User: The target is a bacterial PadR transcription regulator N-terminal domain-containing protein: MEFITRLEEMLLIAIWKLKEEAYGVSINKQVSKLSDKNYTIGSLYFSLDQLYRKGLIDKSHGEPTPERGGRRKIYYSLTPEGEKALEAVRSLHAKLWGGVPDSINWSE

The starting antibody, with heavy (HC) and light (LC) chains each numbered sequentially: VH: EVQLVQSGPELKKPGASVKVSCKASGYTSTFFLINWVRQAPGQGLEWMGWISTNRRKPTYADDFKGRFVFSLDTSVSTAYLQISSLKAEDTAVYYCERYWTIYNWGQGTLVTVSS VL: DIQVTQSPSSLSASVGDRVTITCITSTDVGYLVNWYQQKPGKVPKLLISGGNRLQPGVPSRFSGSGSGTDFTLTISSLQPEDVATYYCLQHSGYPFTFGQGTKVEIK

The two are predicted to dock like this:
Amino acid sequence: MEFITRLEEMLLIAIWKLKEEAYGVSINKQVSKLSDKNYTIGSLYFSLDQLYRKGLIDKSHGEPTPERGGRRKIYYSLTPEGEKALEAVRSLHAKLWGGVPDSINWSE
Amino acid sequence: EVQLVQSGPELKKPGASVKVSCKASGYTSTFFLINWVRQAPGQGLEWMGWISTNRRKPTYADDFKGRFVFSLDTSVSTAYLQISSLKAEDTAVYYCERYWTIYNWGQGTLVTVSS
Amino acid sequence: DIQVTQSPSSLSASVGDRVTITCITSTDVGYLVNWYQQKPGKVPKLLISGGNRLQPGVPSRFSGSGSGTDFTLTISSLQPEDVATYYCLQHSGYPFTFGQGTKVEIK
Repeated sequence: MEFITRLEEMLLIAIWKLKEEAYGVSINKQVSKLSDKNYTIGSLYFSLDQLYRKGLIDKSHGEPTPERGGRRKIYYSLTPEGEKALEAVRSLHAKLWGGVPDSINWSE
Repeated sequence: EVQLVQSGPELKKPGASVKVSCKASGYTSTFFLINWVRQAPGQGLEWMGWISTNRRKPTYADDFKGRFVFSLDTSVSTAYLQISSLKAEDTAVYYCERYWTIYNWGQGTLVTVSS
Repeated sequence: DIQVTQSPSSLSASVGDRVTITCITSTDVGYLVNWYQQKPGKVPKLLISGGNRLQPGVPSRFSGSGSGTDFTLTISSLQPEDVATYYCLQHSGYPFTFGQGTKVEIK
């Protein structure tokens, strides 16, 4: 079984947290908050497209915006496969940290 | 409020067909992922499969491949379960459940198959 | 198919008792178990997802634990409104499978 990347994990968590409001800008805002990093919207869309191609997320166009020229927001949601992939990482983390003290002193 | 409202109870004879509807309201997007779950009288819950707007191709549990067909009509935000060649053992309450956001359940549709 | 065995099939307990329901899967499902509550005459309701994530609005006396093949739903202090049948669901492999249910009653 191939594990998702750290960025993919954060994207899936962001989508899960955002529920009905998971679209490009909101996802970017959530991931930036979770990671304390700024991602370009373009790199985010690339990663979201890869998750869609893997079948881990679905996407849907919302209604056109009230503005003339009417671009639709692209909304994202988890699939059962996306949830499974996310929980596989959770299981791996539990195994990796099993037996490691709650406070880790890496300096020595 | 997000709601799933299912069609009313059905009384059918063996060999007939039935189509159960599950209408969603209160959603802001056109996305639609629906699980179907069966509960025979006095029995437990049984997962039948799921369908989504993006994938159009449903996933069925093995026992439900064939006579059971899931479909969607996004123009009216409605999912359908069609059962053909009804048998007495198809007597059950059929639930739709929205996956992922609220995990909302429809109120269930009783299908009774009796000669 | 992944077999899911719930125990006990039914139980009767007093208000305030600690109640434990177990769910055993035939293969490792990671954390991919949900717990549902179905009160008499009502539709099922999700209590716990991902093995231990309590859903919004669910009382804190409910908790879930376990991973792999062994899962537990605990009601720390049983209340009269908790009379229901409880189901676990594994969603790691198709078909998704429910346990057979545990009927909880008050003595």

Advisor: All structures and outcomes here are computed rather than measured, with each swap's effect inferred from a prediction of the interface.

User: What happens with HC Phe32Asn, LC Tyr31Ser and LC Ser92Tyr?

Advisor: Phe32 in CDR-H1 has no stable contact, Tyr31 in CDR-L1 rests on target Arg90, and Ser92 in CDR-L3 makes a backbone hydrogen bond to target Lys84. The design comes out ahead in the prediction and becomes the running best. Asn32 hydrogen-bonds to target Ser77, Ser31 to target Glu87, and Tyr92 lies against Lys84. Small polar groups probably suit these polar partners, though no swap is isolated.

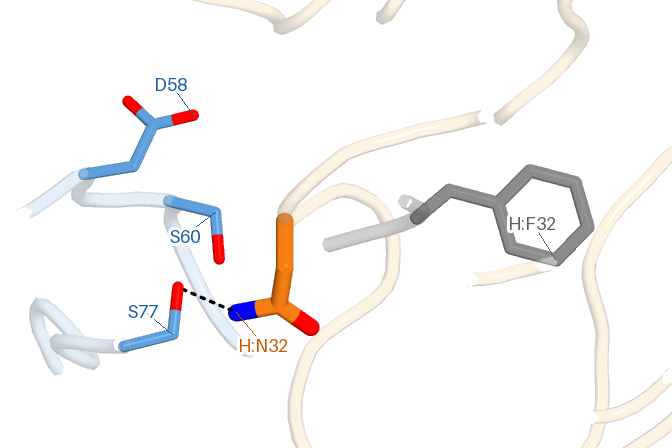
HC Phe32Asn near target Asp58, Ser60 and Ser77, with the old side chain gray, the new orange and the target blue. In every panel, a dashed line is a polar contact in that particular model; the text goes by what most predictions agree on, which may be fewer bonds.

User: What about HC Thr28Tyr, Thr53Leu and Thr101Pro?

Advisor: Thr28 grazes target Gly62, Glu63 and Tyr75, while Thr53 in CDR-H2 hydrogen-bonds to target Lys59's backbone. Thr101 in CDR-H3 touches target Lys19 and hydrogen-bonds to Glu20. Together the swaps are predicted to be harmless, and the running best stays. Both hydrogen bonds go, but Pro101 sits against Lys19 and Glu20, and HC Tyr103 bonds to target Glu83, perhaps compensating.

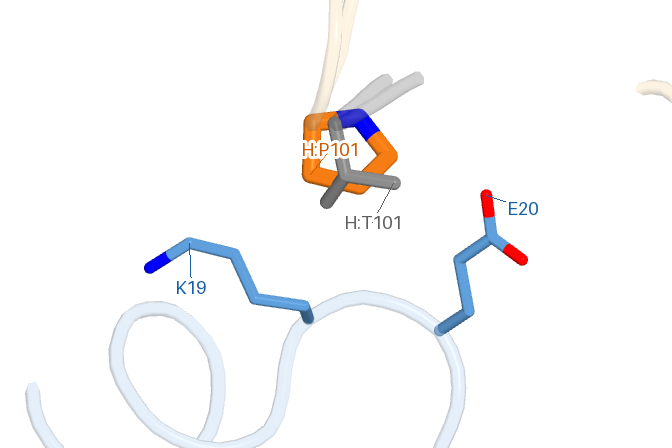
HC Thr101Pro beside target Lys19 and Glu20.

User: And HC Thr53Ser and Tyr99Phe with LC Ser31Arg?

Advisor: Thr53 bonds to target Lys59 and Ser31 to target Glu87. Tyr99 in CDR-H3 covers target Pro80 and hydrogen-bonds to Glu83. Predicted affinity hardly moves, so nothing is kept. Ser53 and Phe99 only brush their partners, while Arg31 keeps the backbone bond to Glu87 and meets the similarly charged target Arg90. Tyr99's hydroxyl seems dispensable here.

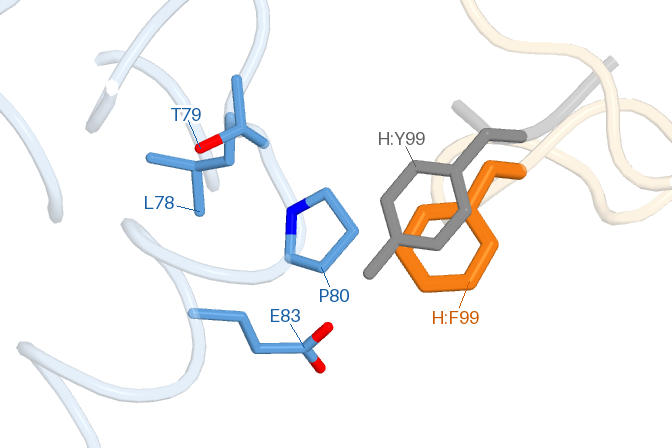
HC Tyr99Phe with target Pro80 and Glu83.

User: How do HC Ser29Phe, Arg55Thr and Trp100Gly fare?

Advisor: Ser29 touches target Tyr75, Arg55 hydrogen-bonds to target Tyr52's backbone, and Trp100 nestles among target Ile15, Trp16, Ser77 and Leu78. This is a far poorer predicted binder and is dropped. No reliable complex emerges. Removing the indole from a largely hydrophobic patch is a plausible cause, but the other swaps may contribute.

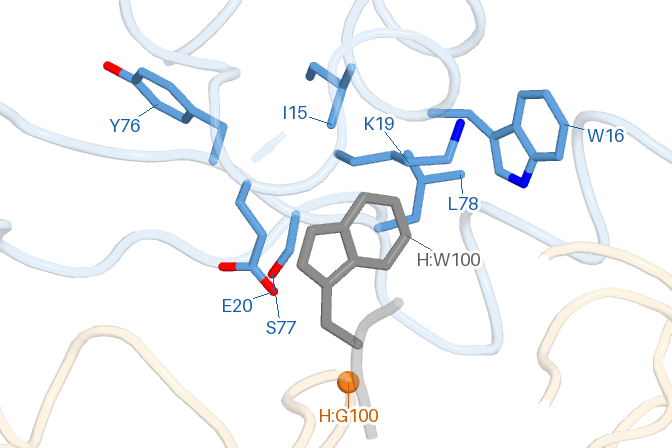
HC Trp100Gly with target Ile15, Trp16, Ser77 and Leu78.

User: What if HC Arg55Thr comes with LC Ser31Tyr and Tyr92Ser?

Advisor: Arg55 bonds to target Tyr52, Ser31 bonds to target Glu87, and Tyr92 leans on target Lys84. The design falls far behind the running best in the prediction, with no dependable placement. The LC reversions may undo useful contacts, although Thr55 could also be responsible.

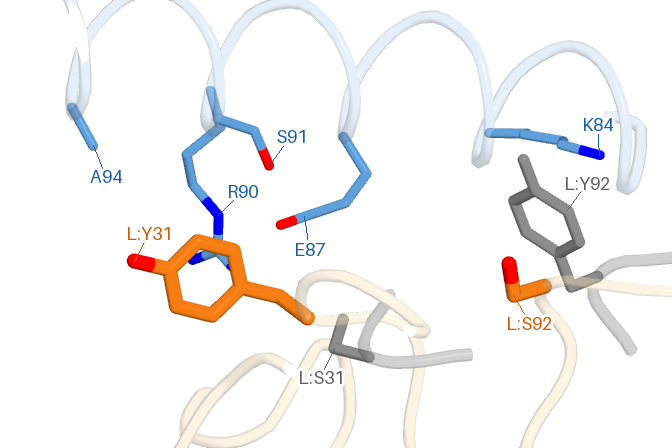
LC Ser31Tyr and Tyr92Ser near target Lys84, Glu87 and Arg90.

User: What do HC Ser29Gly, Ser52Asp and Arg55Leu do?

Advisor: Ser29 meets target Tyr75, and in CDR-H2, Ser52 hydrogen-bonds to target Asp58 and Arg55 to target Tyr52. The set is predicted to impair binding severely and is discarded. Its position on the target is uncertain, but an aspartate facing Asp58 could turn a hydrogen bond into repulsion.

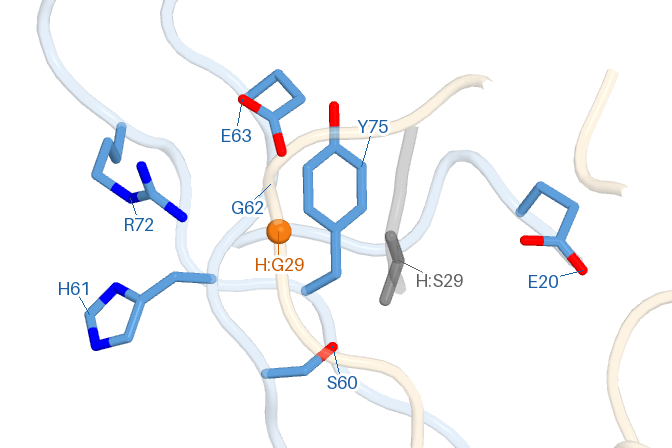
HC Ser29Gly, overlaid on the earlier pose, near target Ser60 and Tyr75.

User: And HC Leu33Met and Asn54Ile with LC Gly30Asn?

Advisor: Leu33 contacts target Pro80, Asn54 hydrogen-bonds to target Tyr52 and Lys59, and Gly30 skims target Glu87. Predicted affinity is much lower, leaving the running best unchanged. No trustworthy arrangement is found. Isoleucine's side chain cannot hydrogen-bond, which may matter beside Lys59's exposed backbone.

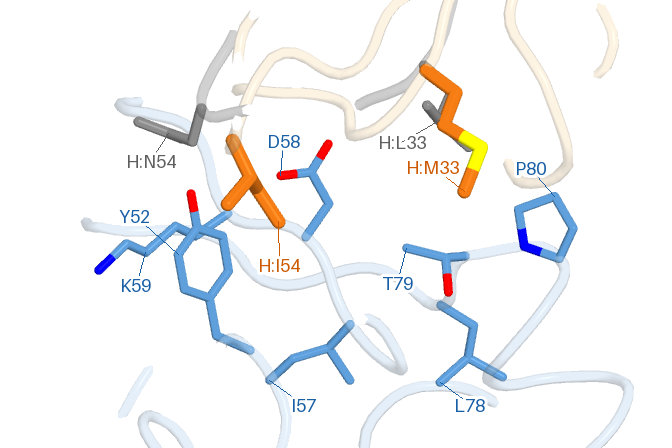
HC Asn54Ile and Leu33Met, overlaid on the earlier pose, with target Tyr52, Lys59 and Pro80.

User: What about HC Thr101Pro with Ile102Phe?

Advisor: Thr101 touches target Lys19 and bonds to Glu20, which Ile102 only just reaches. The pair is predicted to improve binding and joins the running best. Pro101 lies against both target residues, Phe102 covers Glu20, and HC Leu33 gains target Thr79. The rings probably fit the carbon stems of these charged side chains. Pro101 appeared earlier without a net gain, which points tentatively to Phe102.

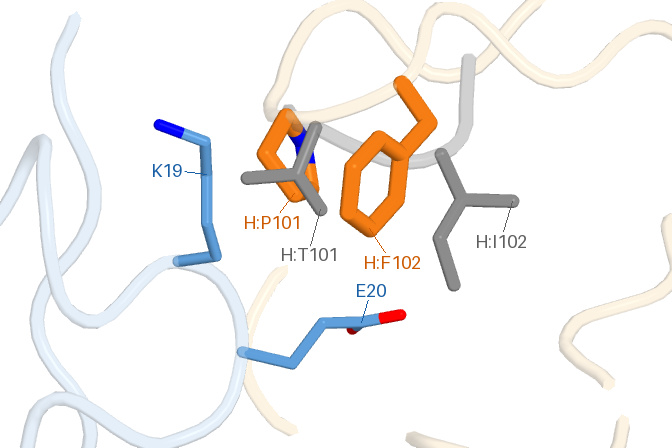
HC Thr101Pro and Ile102Phe beside target Lys19 and Glu20.

User: How about HC Phe31Leu with LC Val33Phe and His91Arg?

Advisor: Phe31 and Val33 have no lasting target contact, and His91 in CDR-L3 grazes target Glu83. The prediction is about level, so the swaps are not kept. Leu31 brushes target Ser60, while Phe33 and Arg91 find no stable partner. Contacts gained in CDR-H1 may offset those lost by HC Leu33 and Asn54.

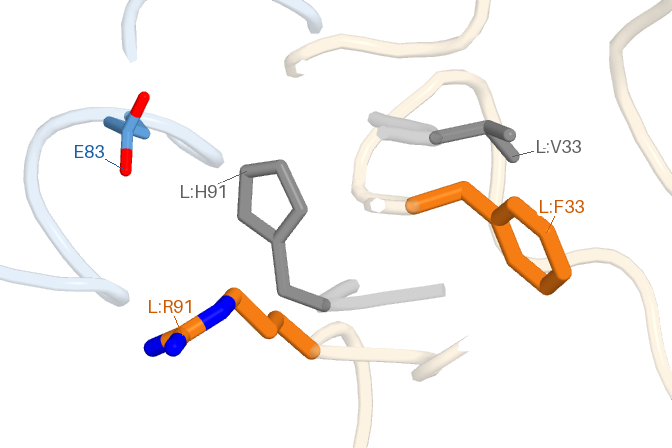
LC His91Arg and Val33Phe near target Glu83.

User: What follows from HC Arg55Asn and Tyr99Met with LC Tyr92Gln?

Advisor: Arg55 rests on target Gly55, Tyr99 spans target Thr79, Pro80 and Glu83, and Tyr92 contacts target Lys84. The combination is predicted to be very harmful and is dropped. With no credible complex to inspect, I can only suspect that flexible chains replace the flat aromatic rings poorly.

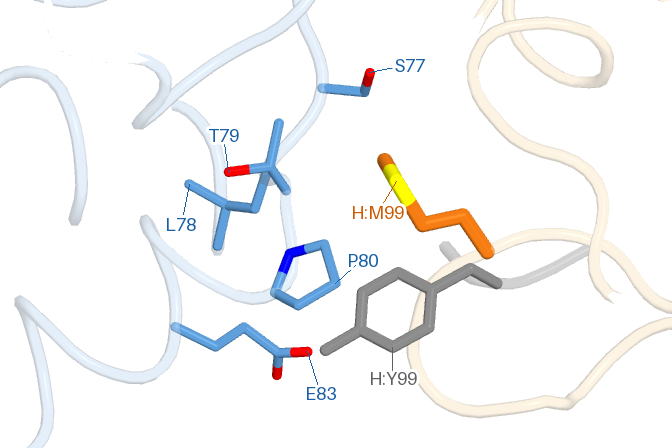
HC Tyr99Met, overlaid on the earlier pose, with target Thr79, Pro80 and Glu83.

User: And HC Arg55Asp, Tyr99Trp and Phe102Tyr?

Advisor: Arg55 touches target Gly55, Tyr99 covers target Pro80 and bonds to Glu83, and Phe102 lies on target Glu20. Predicted binding is essentially unchanged, and the running best stands. Trp99 preserves the Pro80 and Glu83 contacts, Tyr102 stays on Glu20, and Asp55 skims target Tyr52. Aromatic exchanges seem tolerated, and Arg55's positive charge looks unnecessary.

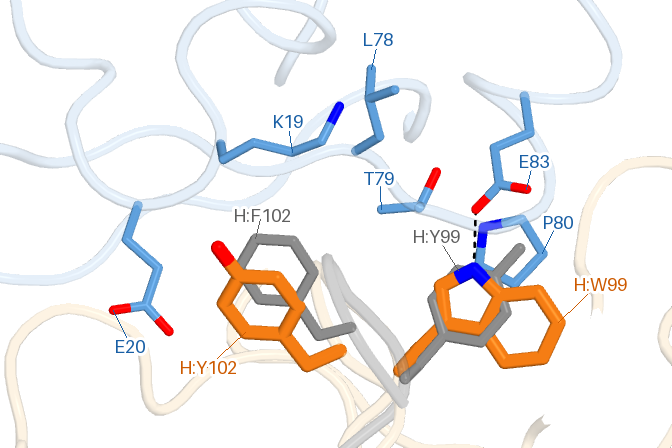
HC Tyr99Trp and Phe102Tyr with target Glu20, Pro80 and Glu83.

User: What about HC Ser29Phe and Asn54Ser with LC His91Arg?

Advisor: Ser29 contacts target Ser60 and Tyr75, Asn54 bonds to target Tyr52 and Lys59, and His91 brushes target Glu83. The design ties roughly with the running best in the prediction and is not kept. Phe29 loses contact, Ser54 hydrogen-bonds to target Asp58, and Arg91 forms a salt bridge with Glu83. Gains and losses may cancel.

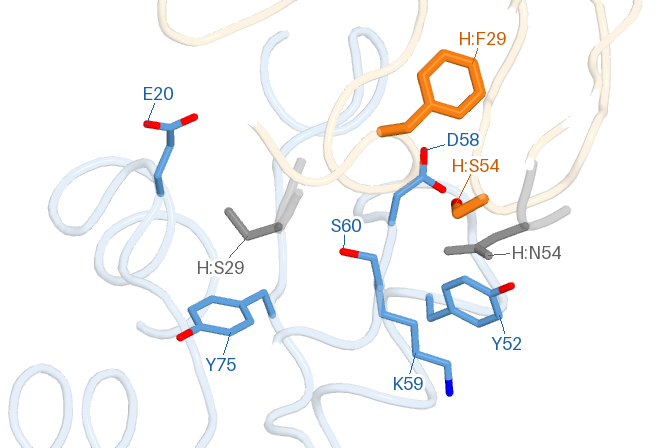
HC Asn54Ser and Ser29Phe near target Tyr52, Asp58 and Tyr75.

User: How does HC Phe31Leu do with LC Arg53Leu and His91Arg?

Advisor: Phe31 has no stable partner, Arg53 in CDR-L2 rests on target Trp16, and His91 grazes target Glu83. Predicted affinity is higher, making this the running best. Leu31 remains unengaged, Leu53 sits on Trp16, and Arg91 pairs with Glu83. The earlier level design with Leu31 and Arg91 had LC Val33Phe instead of Arg53Leu. So either leucine suits the hydrophobic Trp16, or Phe33 was masking a gain.

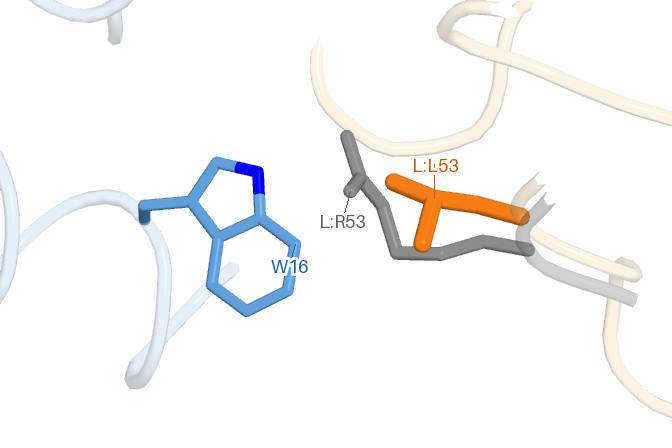
LC Arg53Leu beside target Trp16.

User: And HC Pro101Glu with LC Ser31Thr and Tyr94Asp?

Advisor: Pro101 contacts target Lys19 and Glu20, Ser31 bonds to target Glu87, and Tyr94 in CDR-L3 lies against target Glu81 and hydrogen-bonds to it. This poorer predicted binder is set aside. Thr31 keeps its bonds, but Asp94 loses Glu81. Glu101 bonds to Glu20's backbone while bringing like charges together, so added acids probably suit this acidic surface badly.

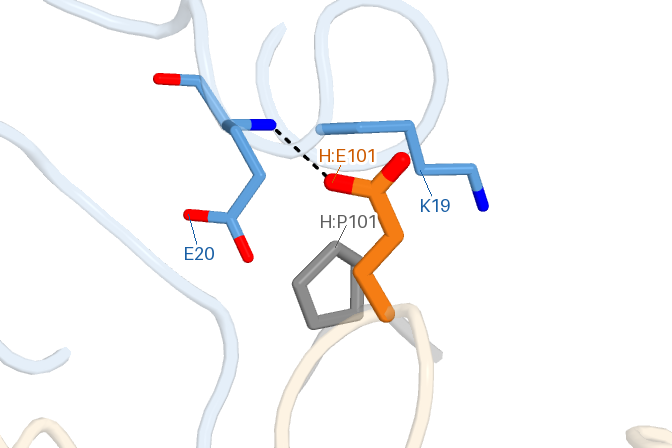
HC Pro101Glu beside target Lys19 and Glu20.

User: What do HC Thr28Asp and Ile34Met do with LC Phe96Tyr?

Advisor: Thr28 skims target Glu20, Ile34 has no stable contact, and Phe96 in CDR-L3 presses on target Pro80. They are predicted to impair binding and are not kept. Asp28 and Met34 engage no further, Tyr96 only brushes Pro80, and LC Tyr94 stops packing against target Glu81. The added hydroxyl may disturb a close nonpolar fit.

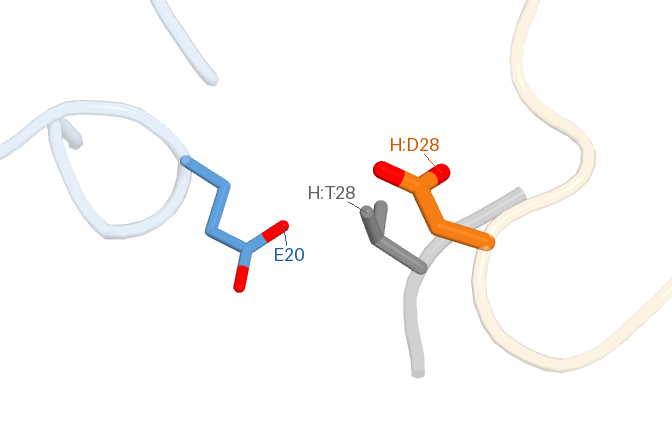
HC Thr28Asp near target Glu20.

User: What about HC Asn54Arg and Phe102His with LC Tyr94Asn?

Advisor: Asn54 contacts target Tyr52 and Asp58, Phe102 covers target Lys19 and Glu20, and Tyr94 holds target Glu81. The design comes out behind in the prediction, so the running best stays. Arg54 bonds to the backbone of target Tyr52 and Arg53, but His102 scarcely reaches Glu20 and Asn94 loses Glu81. Reduced aromatic packing is a likely cost.

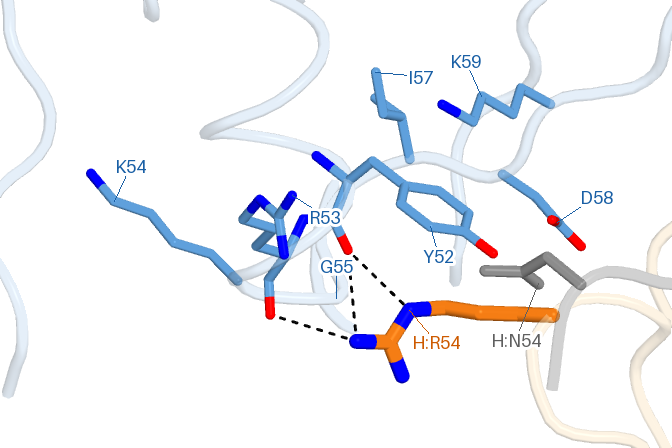
HC Asn54Arg with target Tyr52, Arg53 and Asp58.

User: And LC Tyr92Asp, Tyr94Asn and Phe96Tyr?

Advisor: These CDR-L3 rings rest on target Lys84, Glu81 and Pro80 respectively. Predicted affinity drops steeply, and the design is dropped. The complex cannot be placed reliably. Asn94 and Tyr96 each appeared in poorer predicted binders, suggesting that this loop needs its existing rings along the target helix.

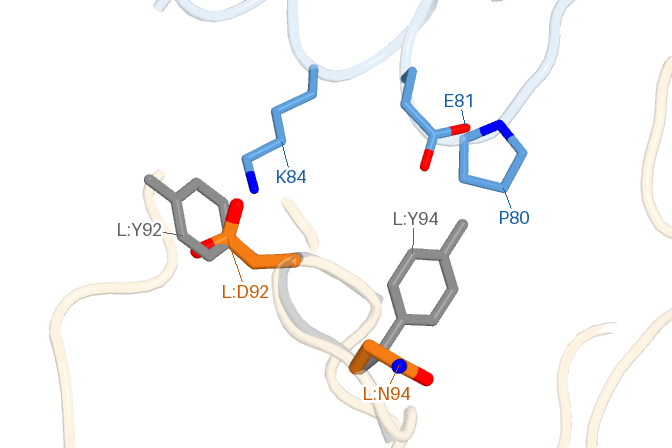
LC Tyr92Asp and Tyr94Asn, overlaid on the earlier pose, with target Pro80, Glu81 and Lys84.

User: How do HC Thr28Asp, Ser29Phe and Arg55Gly fare?

Advisor: Thr28 grazes target Glu20, Ser29 hydrogen-bonds to target Glu63, and Arg55 bonds to target Gly55's backbone and forms a salt bridge with Asp58. The set is predicted to be helpful and becomes the running best. Phe29 and Gly55 have no stable contacts, but Asp28 touches target Ser60 and bonds to Gly62's backbone. HC Leu31 now lies against target Lys59, Ser60 and Tyr75. Since Asp28 and Phe29 each appeared before without a gain, CDR-H1 may settle differently in this combination.

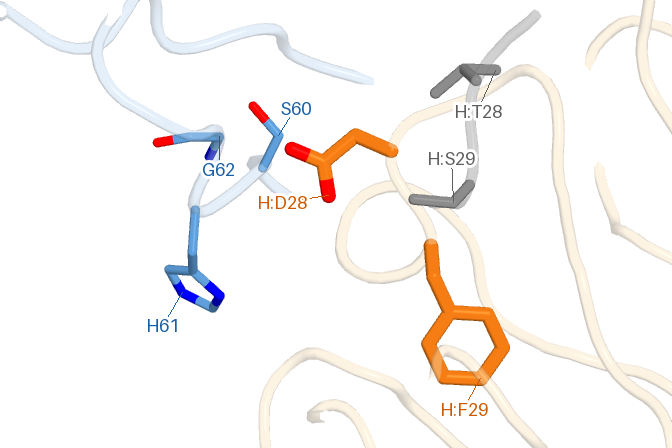
HC Thr28Asp and Ser29Phe near target Ser60, His61 and Gly62, with the old binder overlaid on the new pose.

User: Which design is best overall, and what does this target want?

Advisor: That last design is a far better predicted binder than the start, with a confidently modelled interface: VH: EVQLVQSGPELKKPGASVKVSCKASGYDFTLNLINWVRQAPGQGLEWMGWISTNGRKPTYADDFKGRFVFSLDTSVSTAYLQISSLKAEDTAVYYCERYWPFYNWGQGTLVTVSS VL: DIQVTQSPSSLSASVGDRVTITCITSTDVGSLVNWYQQKPGKVPKLLISGGNLLQPGVPSRFSGSGSGTDFTLTISSLQPEDVATYYCLQRYGYPFTFGQGTKVEIK

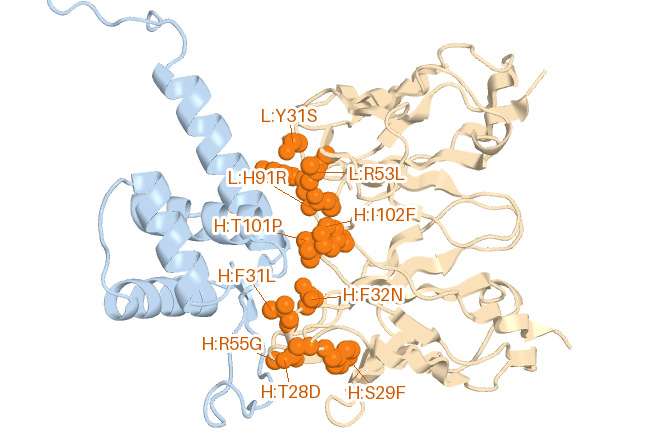
The final complex, with the target pale blue, the binder pale orange and side chains that differ from the start as orange spheres.

The predictions favor an aromatic core: HC Trp100 against target Ile15, Trp16 and Leu78, and a ring at HC 99 joining HC Leu33 and LC Phe96 around target Pro80. Along that helix, they favor LC Tyr94 on target Glu81, LC Arg91 pairing with Glu83, LC Tyr92 on Lys84, and LC Ser31 bonding to Glu87.

At target Lys19 and Glu20, they favor HC Pro101 and phenylalanine or tyrosine at HC 102, with HC Arg98 supplying a salt bridge. Along target residues 58 to 62, HC Leu31 provides packing, while HC Asp28, Thr30 and a small polar residue at HC 54 provide hydrogen bonds. HC Arg56 pairs with target Asp58, and HC Arg55 is dispensable, though threonine, leucine and asparagine there appear only in much poorer predicted binders.

The predictions argue against stripping the CDR-H3 and CDR-L3 rings, adding a hydroxyl at LC 96, or placing acids at HC 52, HC 101 or LC 94, which face target acids. Because every swap comes with others, each preference remains an inference.